Fitting a minibinder to a Pseudomonas DUF7079 protein

The surface to be covered on our target, a Pseudomonas DUF7079 domain-containing protein, is helical and rich in tryptophan and leucine, with charged and polar side chains among them. The binder has 78 residues and three helices.

Target: MTPEQRHNVRALLSESFVDSWVDYAWIARELEPFDLAELKRIFYEEVAPVCYYNIVAPVPPVWTGFEPVSLNEEIEELLEARRRNPLRRHWDRLWAATWIRLWSQECWDAIHQACLAQRQA

Starting binder: SDNELLTEEELKGLAKIAKMSAERIKSFKLSPEEKEELAAMAKEIADKLESGEIKTVSEYMKAGDELLEVYEEMKAKN

All structures here are computed, and each verdict on binding comes from a predicted score for the interface, not a measurement. Every variant is built on and compared with the baseline, the best design so far. Substitutions always belong to the binder.

Q: What do G13A, R24K, K35Q and Y60L do together?

A: They are predicted to weaken binding greatly. In the baseline, R24 hydrogen-bonds to the backbone of target I55 and V56, and Y60 to target W99 and the L94 backbone; G13 and K35 make little or no contact. The variant cannot be placed reliably. Losing tyrosine's hydroxyl is one possible cause.

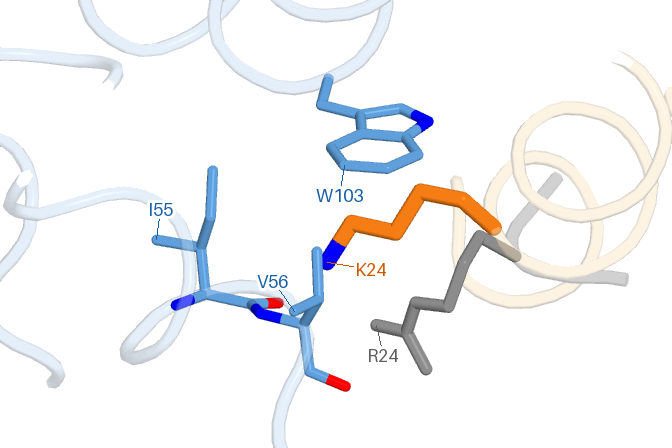
R24K overlaid on the earlier pose near target I55, V56 and W103, with the old side chain gray, the new orange and target residues blue. In every panel, a dashed line is a polar contact in that particular model; the text goes by what most predictions agree on, which may be fewer bonds.

Q: How about A18G in helix 1 with L68V in helix 3?

A: A large predicted loss follows, with no dependable pose. A18 rests on target W99, and L68 on target R101 and L102, so shortening both may leave gaps.

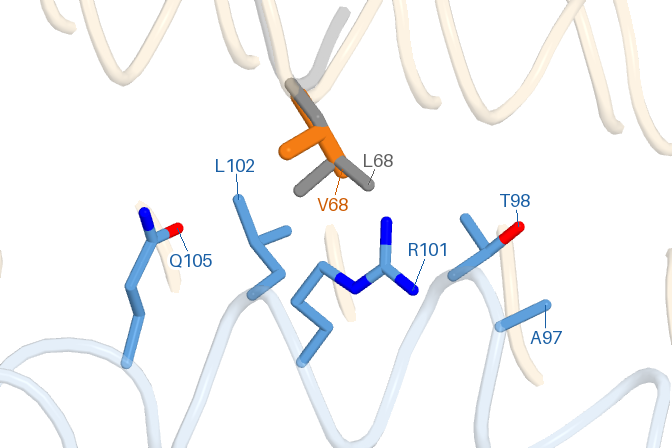
L68V beside target R101 and L102.

Q: What comes of R24L and Y71E?

A: The variant is far inferior by the score, its placement uncertain. Besides altering the contact with target V56, it puts a charge where a ring lies against target L102 and Q105, perhaps a poor match for leucine.

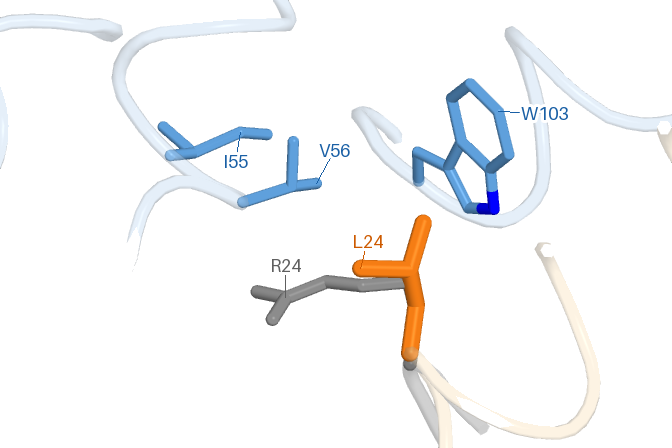
R24L near target I55, V56 and W103.

Q: Where do E36K, M61F, Y71H and K77R take us?

A: To a predicted gain and a new baseline. In helix 3, F61 keeps methionine's contacts with target L94 and A97 and adds R93, while H71 stays on target L102 and now hydrogen-bonds to Q105. Binder K29 gains a salt bridge to target E106, though binder L67 leaves L102. Positions 36 and 77 make no steady contact, so the new rings are the likelier contributors.

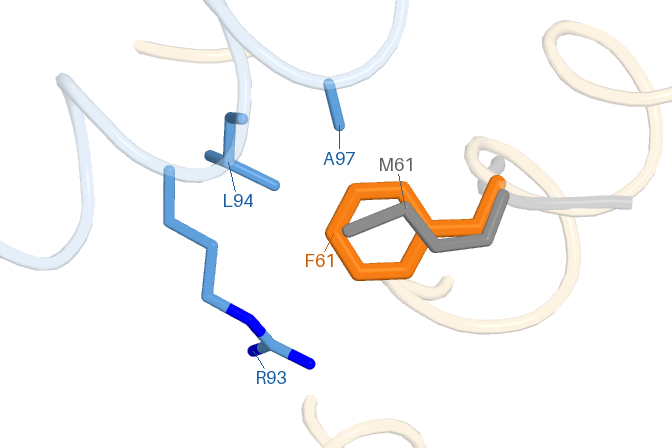
M61F with target R93, L94 and A97.

Q: And I25R with L38F?

A: Predicted binding weakens sharply, and no clear pose emerges. I25 in helix 1 sits against target L102, which L38 in helix 2 only grazes. Charge or extra bulk may be unwelcome there.

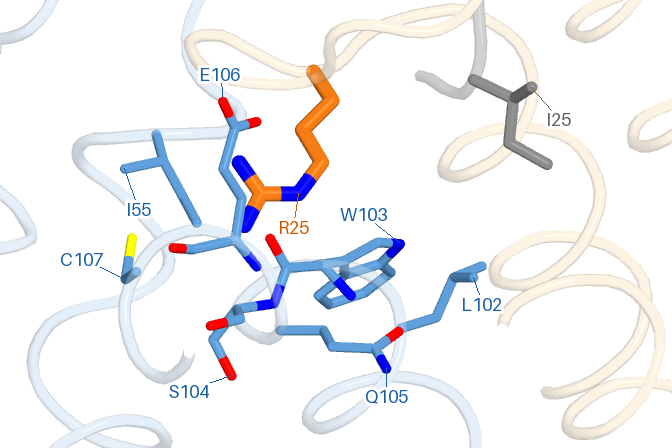
I25R overlaid on the earlier pose near target L102, W103 and E106.

Q: What follows from L6V and Y60Q?

A: This pair is far inferior by the score and has no trustworthy placement. Both original residues lean on target L94. Valine is shorter, and glutamine, although able to hydrogen-bond, probably cannot replace the packing of a ring.

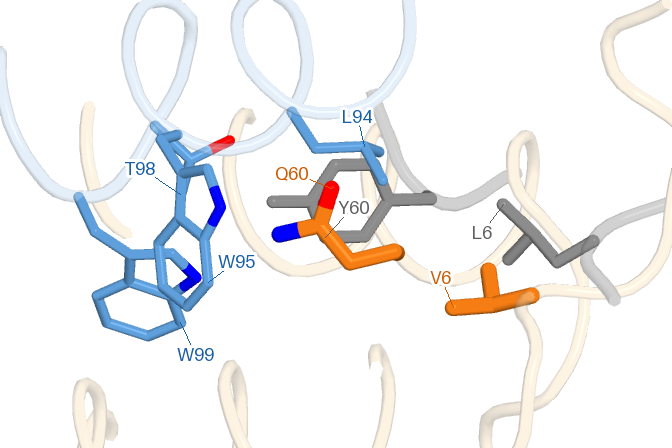
Y60Q and L6V around target L94 and W99.

Q: How do A18L and F61I fare?

A: They bring a large predicted loss, leaving the pose unresolved. Leucine may crowd target W99, while isoleucine may cover target R93, L94 and A97 less well than phenylalanine.

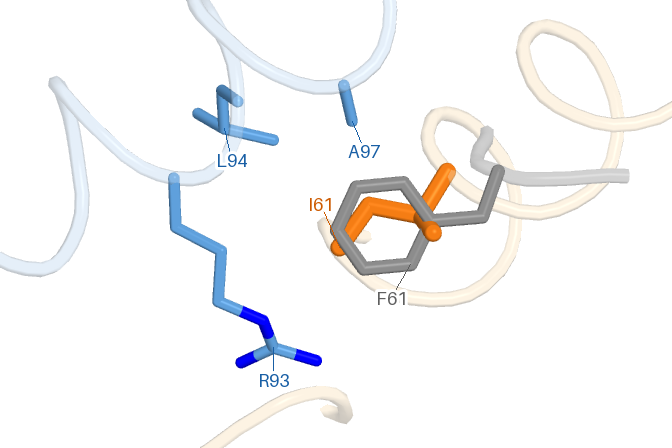
F61I beside target R93, L94 and A97.

Q: What about M20L in helix 1 and F28I in the following loop?

A: The variant is inferior by the score. L20 loses methionine's contact with target W103, and I28 gives up target L102, merely brushing E106. Binder K29's salt bridge also disappears. Thinner coverage of this patch is a plausible explanation.

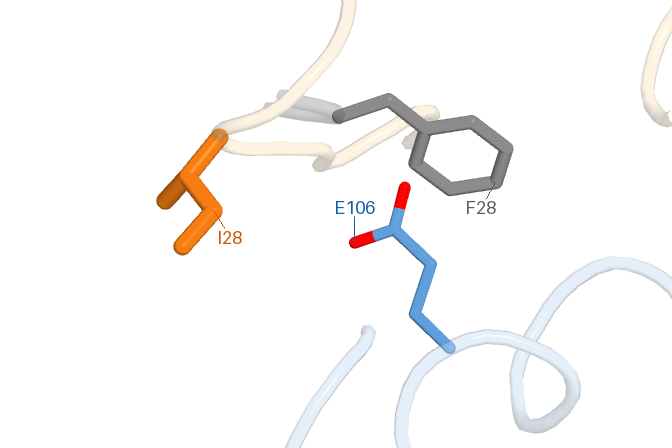
F28I near target E106, with the old binder overlaid on the new pose.

Q: What happens with E10Q, I25K, L68F and E72K?

A: Binding is predicted to weaken greatly, with no reliable pose. In the baseline, E10 and E72 hydrogen-bond to target H90 and Q105 respectively, and I25 and L68 touch target L102. Any of these changes could be responsible.

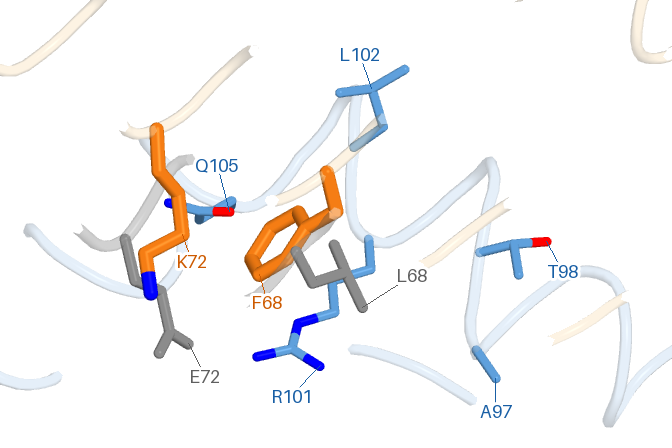
L68F and E72K near target R101, L102 and Q105.

Q: How do V70A and K75M, both in helix 3, compare?

A: They are superior by the score and join the baseline. Position 75 trades a salt bridge with target D109 for packing against Q105 and E106, which may suit flexible, uncharged methionine. Position 70 stays off the target. Binder F28 gains target W103, binder L67 regains target L102, and binder K29 exchanges its salt bridge for a backbone hydrogen bond with target E106.

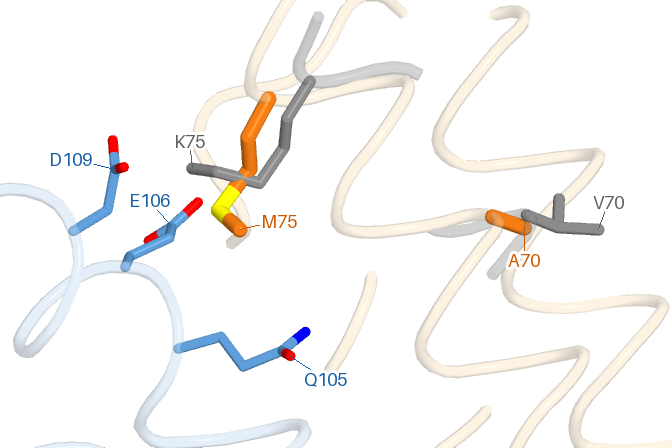
K75M and V70A with target Q105, E106 and D109.

Q: What is the effect of E72L with M75K?

A: It is a predicted loss. L72 still touches target Q105 but cannot keep glutamate's salt bridge to target R101, and K75 only skims target E106. The contacts just gained by binder F28, K29 and L67 vanish too.

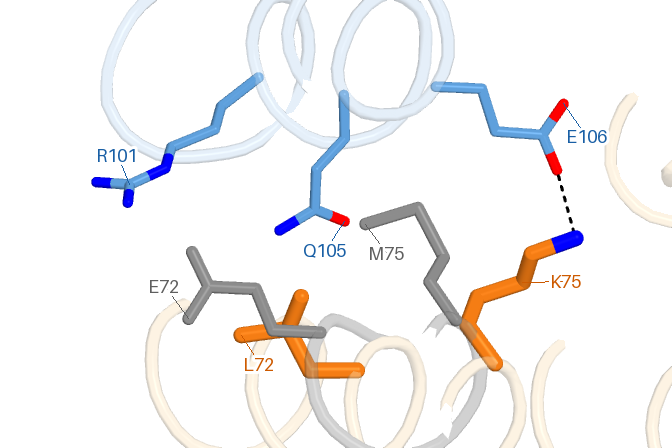
M75K and E72L near target R101, Q105 and E106.

Q: What if we make I17W, A18L, S21W and F28N?

A: The predicted loss is large. I17 nestles among target W91, W95, W99 and W103, whereas W17 reaches only W99. W21 finds a hydrogen bond to the target L102 backbone, but L18 and N28 make scant contact. The pose shifts, and binder E10 and L14 lose contacts, suggesting too much bulk along helix 1.

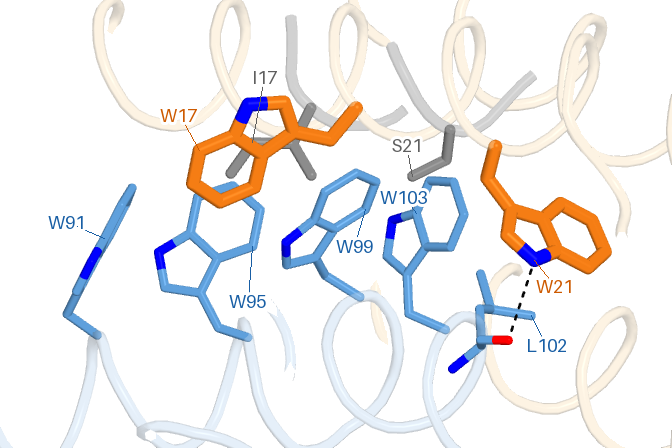
I17W and S21W among target W91, W95, W99, L102 and W103.

Q: And G13M, R24I, F61D and M75K?

A: The result is far inferior by the score and cannot be positioned with confidence. Aspartate replaces a ring lying on target L94, and methionine's packing at 75 is removed again. Both are suspects, but neither is tested alone.

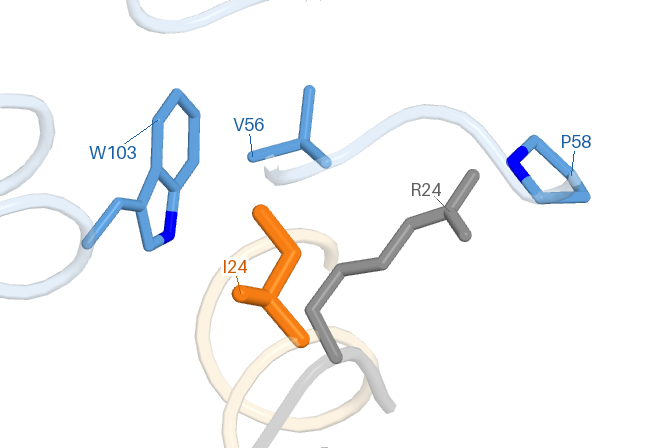
R24I overlaid on the earlier pose near target V56, P58 and W103.

Q: What do A42S and I45V do in helix 2?

A: Predicted binding is essentially unchanged, so the baseline stays. V45 still meets target W99, S42 scarcely does, and binder I25 slips off target L102. Modest changes here appear tolerable.

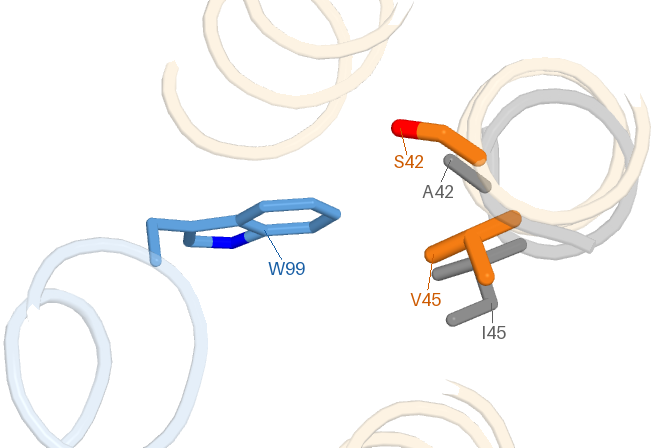
I45V and A42S beside target W99.

Q: How does R24V with A42I turn out?

A: It is predicted to strengthen binding, and both substitutions are kept. V24 gives up arginine's hydrogen bond to the target V56 backbone but packs against both V56 and W103. I42 offers target W99 a larger nonpolar side chain. Binder F28 adds target E106, while binder I25 leaves target L102. Better hydrophobic fit at either site may outweigh the lost bond.

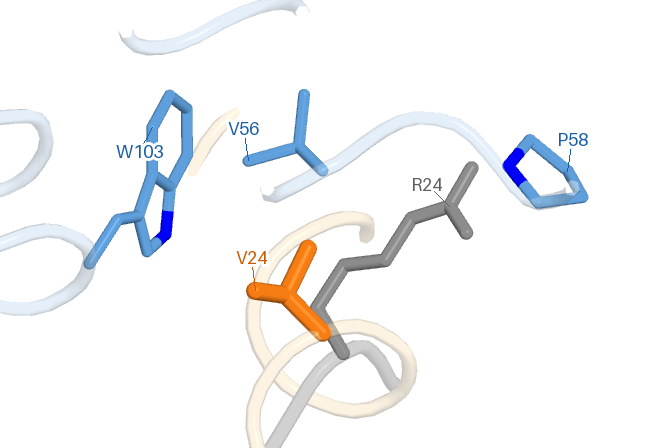
R24V with target V56, P58 and W103.

Q: Where do E10L and G64Y lead?

A: To a large predicted loss. L10 retains target W91 and L94 but loses the hydrogen bond to H90. Y64 reaches the backbone of target T98 and L102 with new hydrogen bonds, yet binder L68 loses L102 and binder E72 loses its salt bridge. The new ring may displace its helix 3 neighbours.

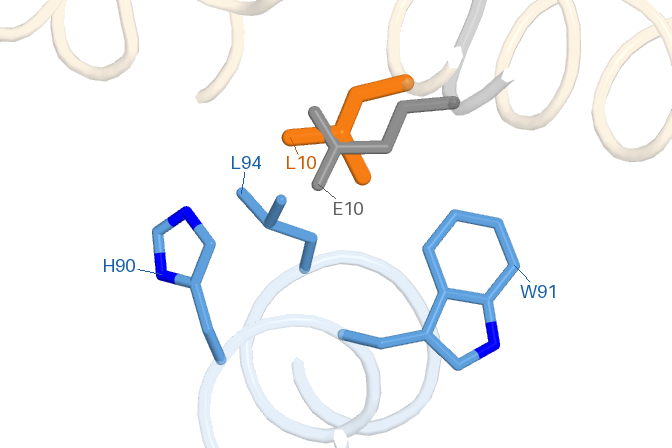
E10L near target H90, W91 and L94.

Q: What of L14V and E72S?

A: By the score, they are far inferior. L14 spans target W91, L94 and W95; V14 keeps only W95. S72 hydrogen-bonds to target Q105 but forfeits the bridge to R101. Binder D2 and E10 also lose their links to target R93 and H90, suggesting that both ends loosen.

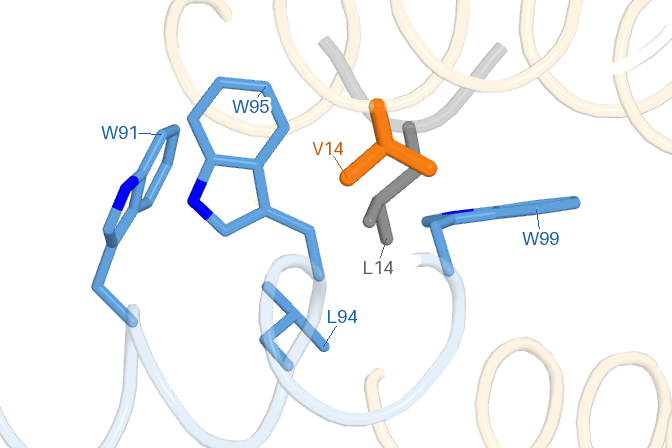
L14V among target W91, L94 and W95.

Q: What results from F28H and F61W?

A: Predicted binding is much weaker, with no convincing pose. F28 covers target L102, W103 and E106, and F61 covers target R93 and L94. Histidine is more polar and tryptophan larger, so simply keeping rings at both sites seems insufficient.

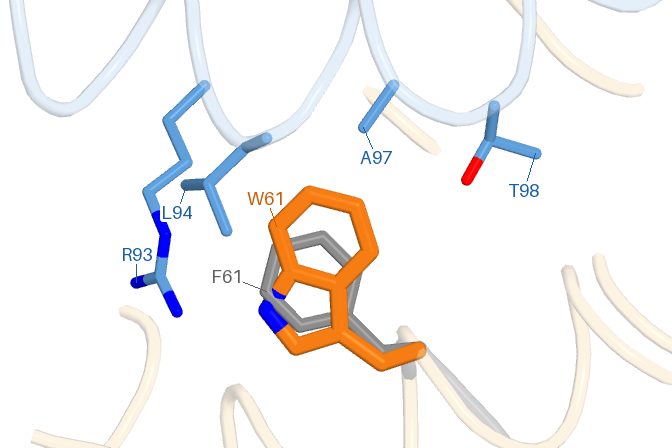
F61W overlaid on the earlier pose near target R93, L94 and A97.

The best design is the baseline reached with R24V and A42I, which also carries E36K, M61F, V70A, Y71H, K75M and K77R. It is far superior to the start by the score, and its interface is confidently predicted.

Final binder: SDNELLTEEELKGLAKIAKMSAEVIKSFKLSPEEKKELAAMIKEIADKLESGEIKTVSEYFKAGDELLEAHEEMMARN

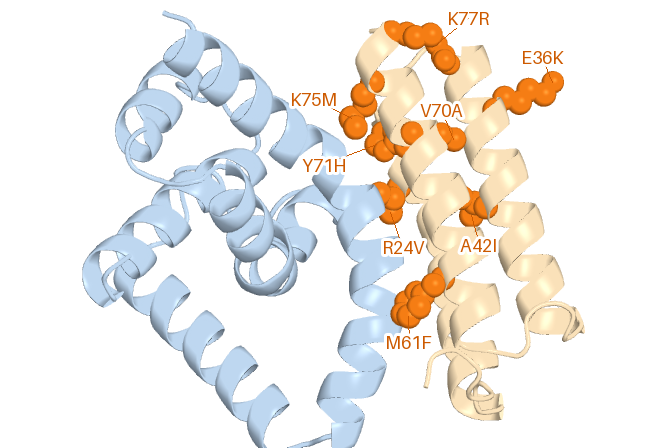
The final complex, with the target pale blue, the binder pale orange and side chains that differ from the start as orange spheres.

The predictions favor a binder that meets the target's tryptophans with aliphatic or small side chains: L14, I17, A18, S21 and V24 in helix 1, supported by I42 and I45 in helix 2. They favor binder Y60 and F61 over target L94, and binder F28, L67, L68 and H71 around target L102, with M75 alongside target Q105 and E106. Polar partners complete the modelled interface, pairing binder D2, E10 and E72 with target R93, H90 and R101 respectively.

They disfavor bulk at binder positions 17, 18, 21 and 64, charge at 25 and 61, shortening at 14 and 68, and replacing E10, F28, Y60 or E72. Because every variant combines substitutions, each of these preferences remains an inference.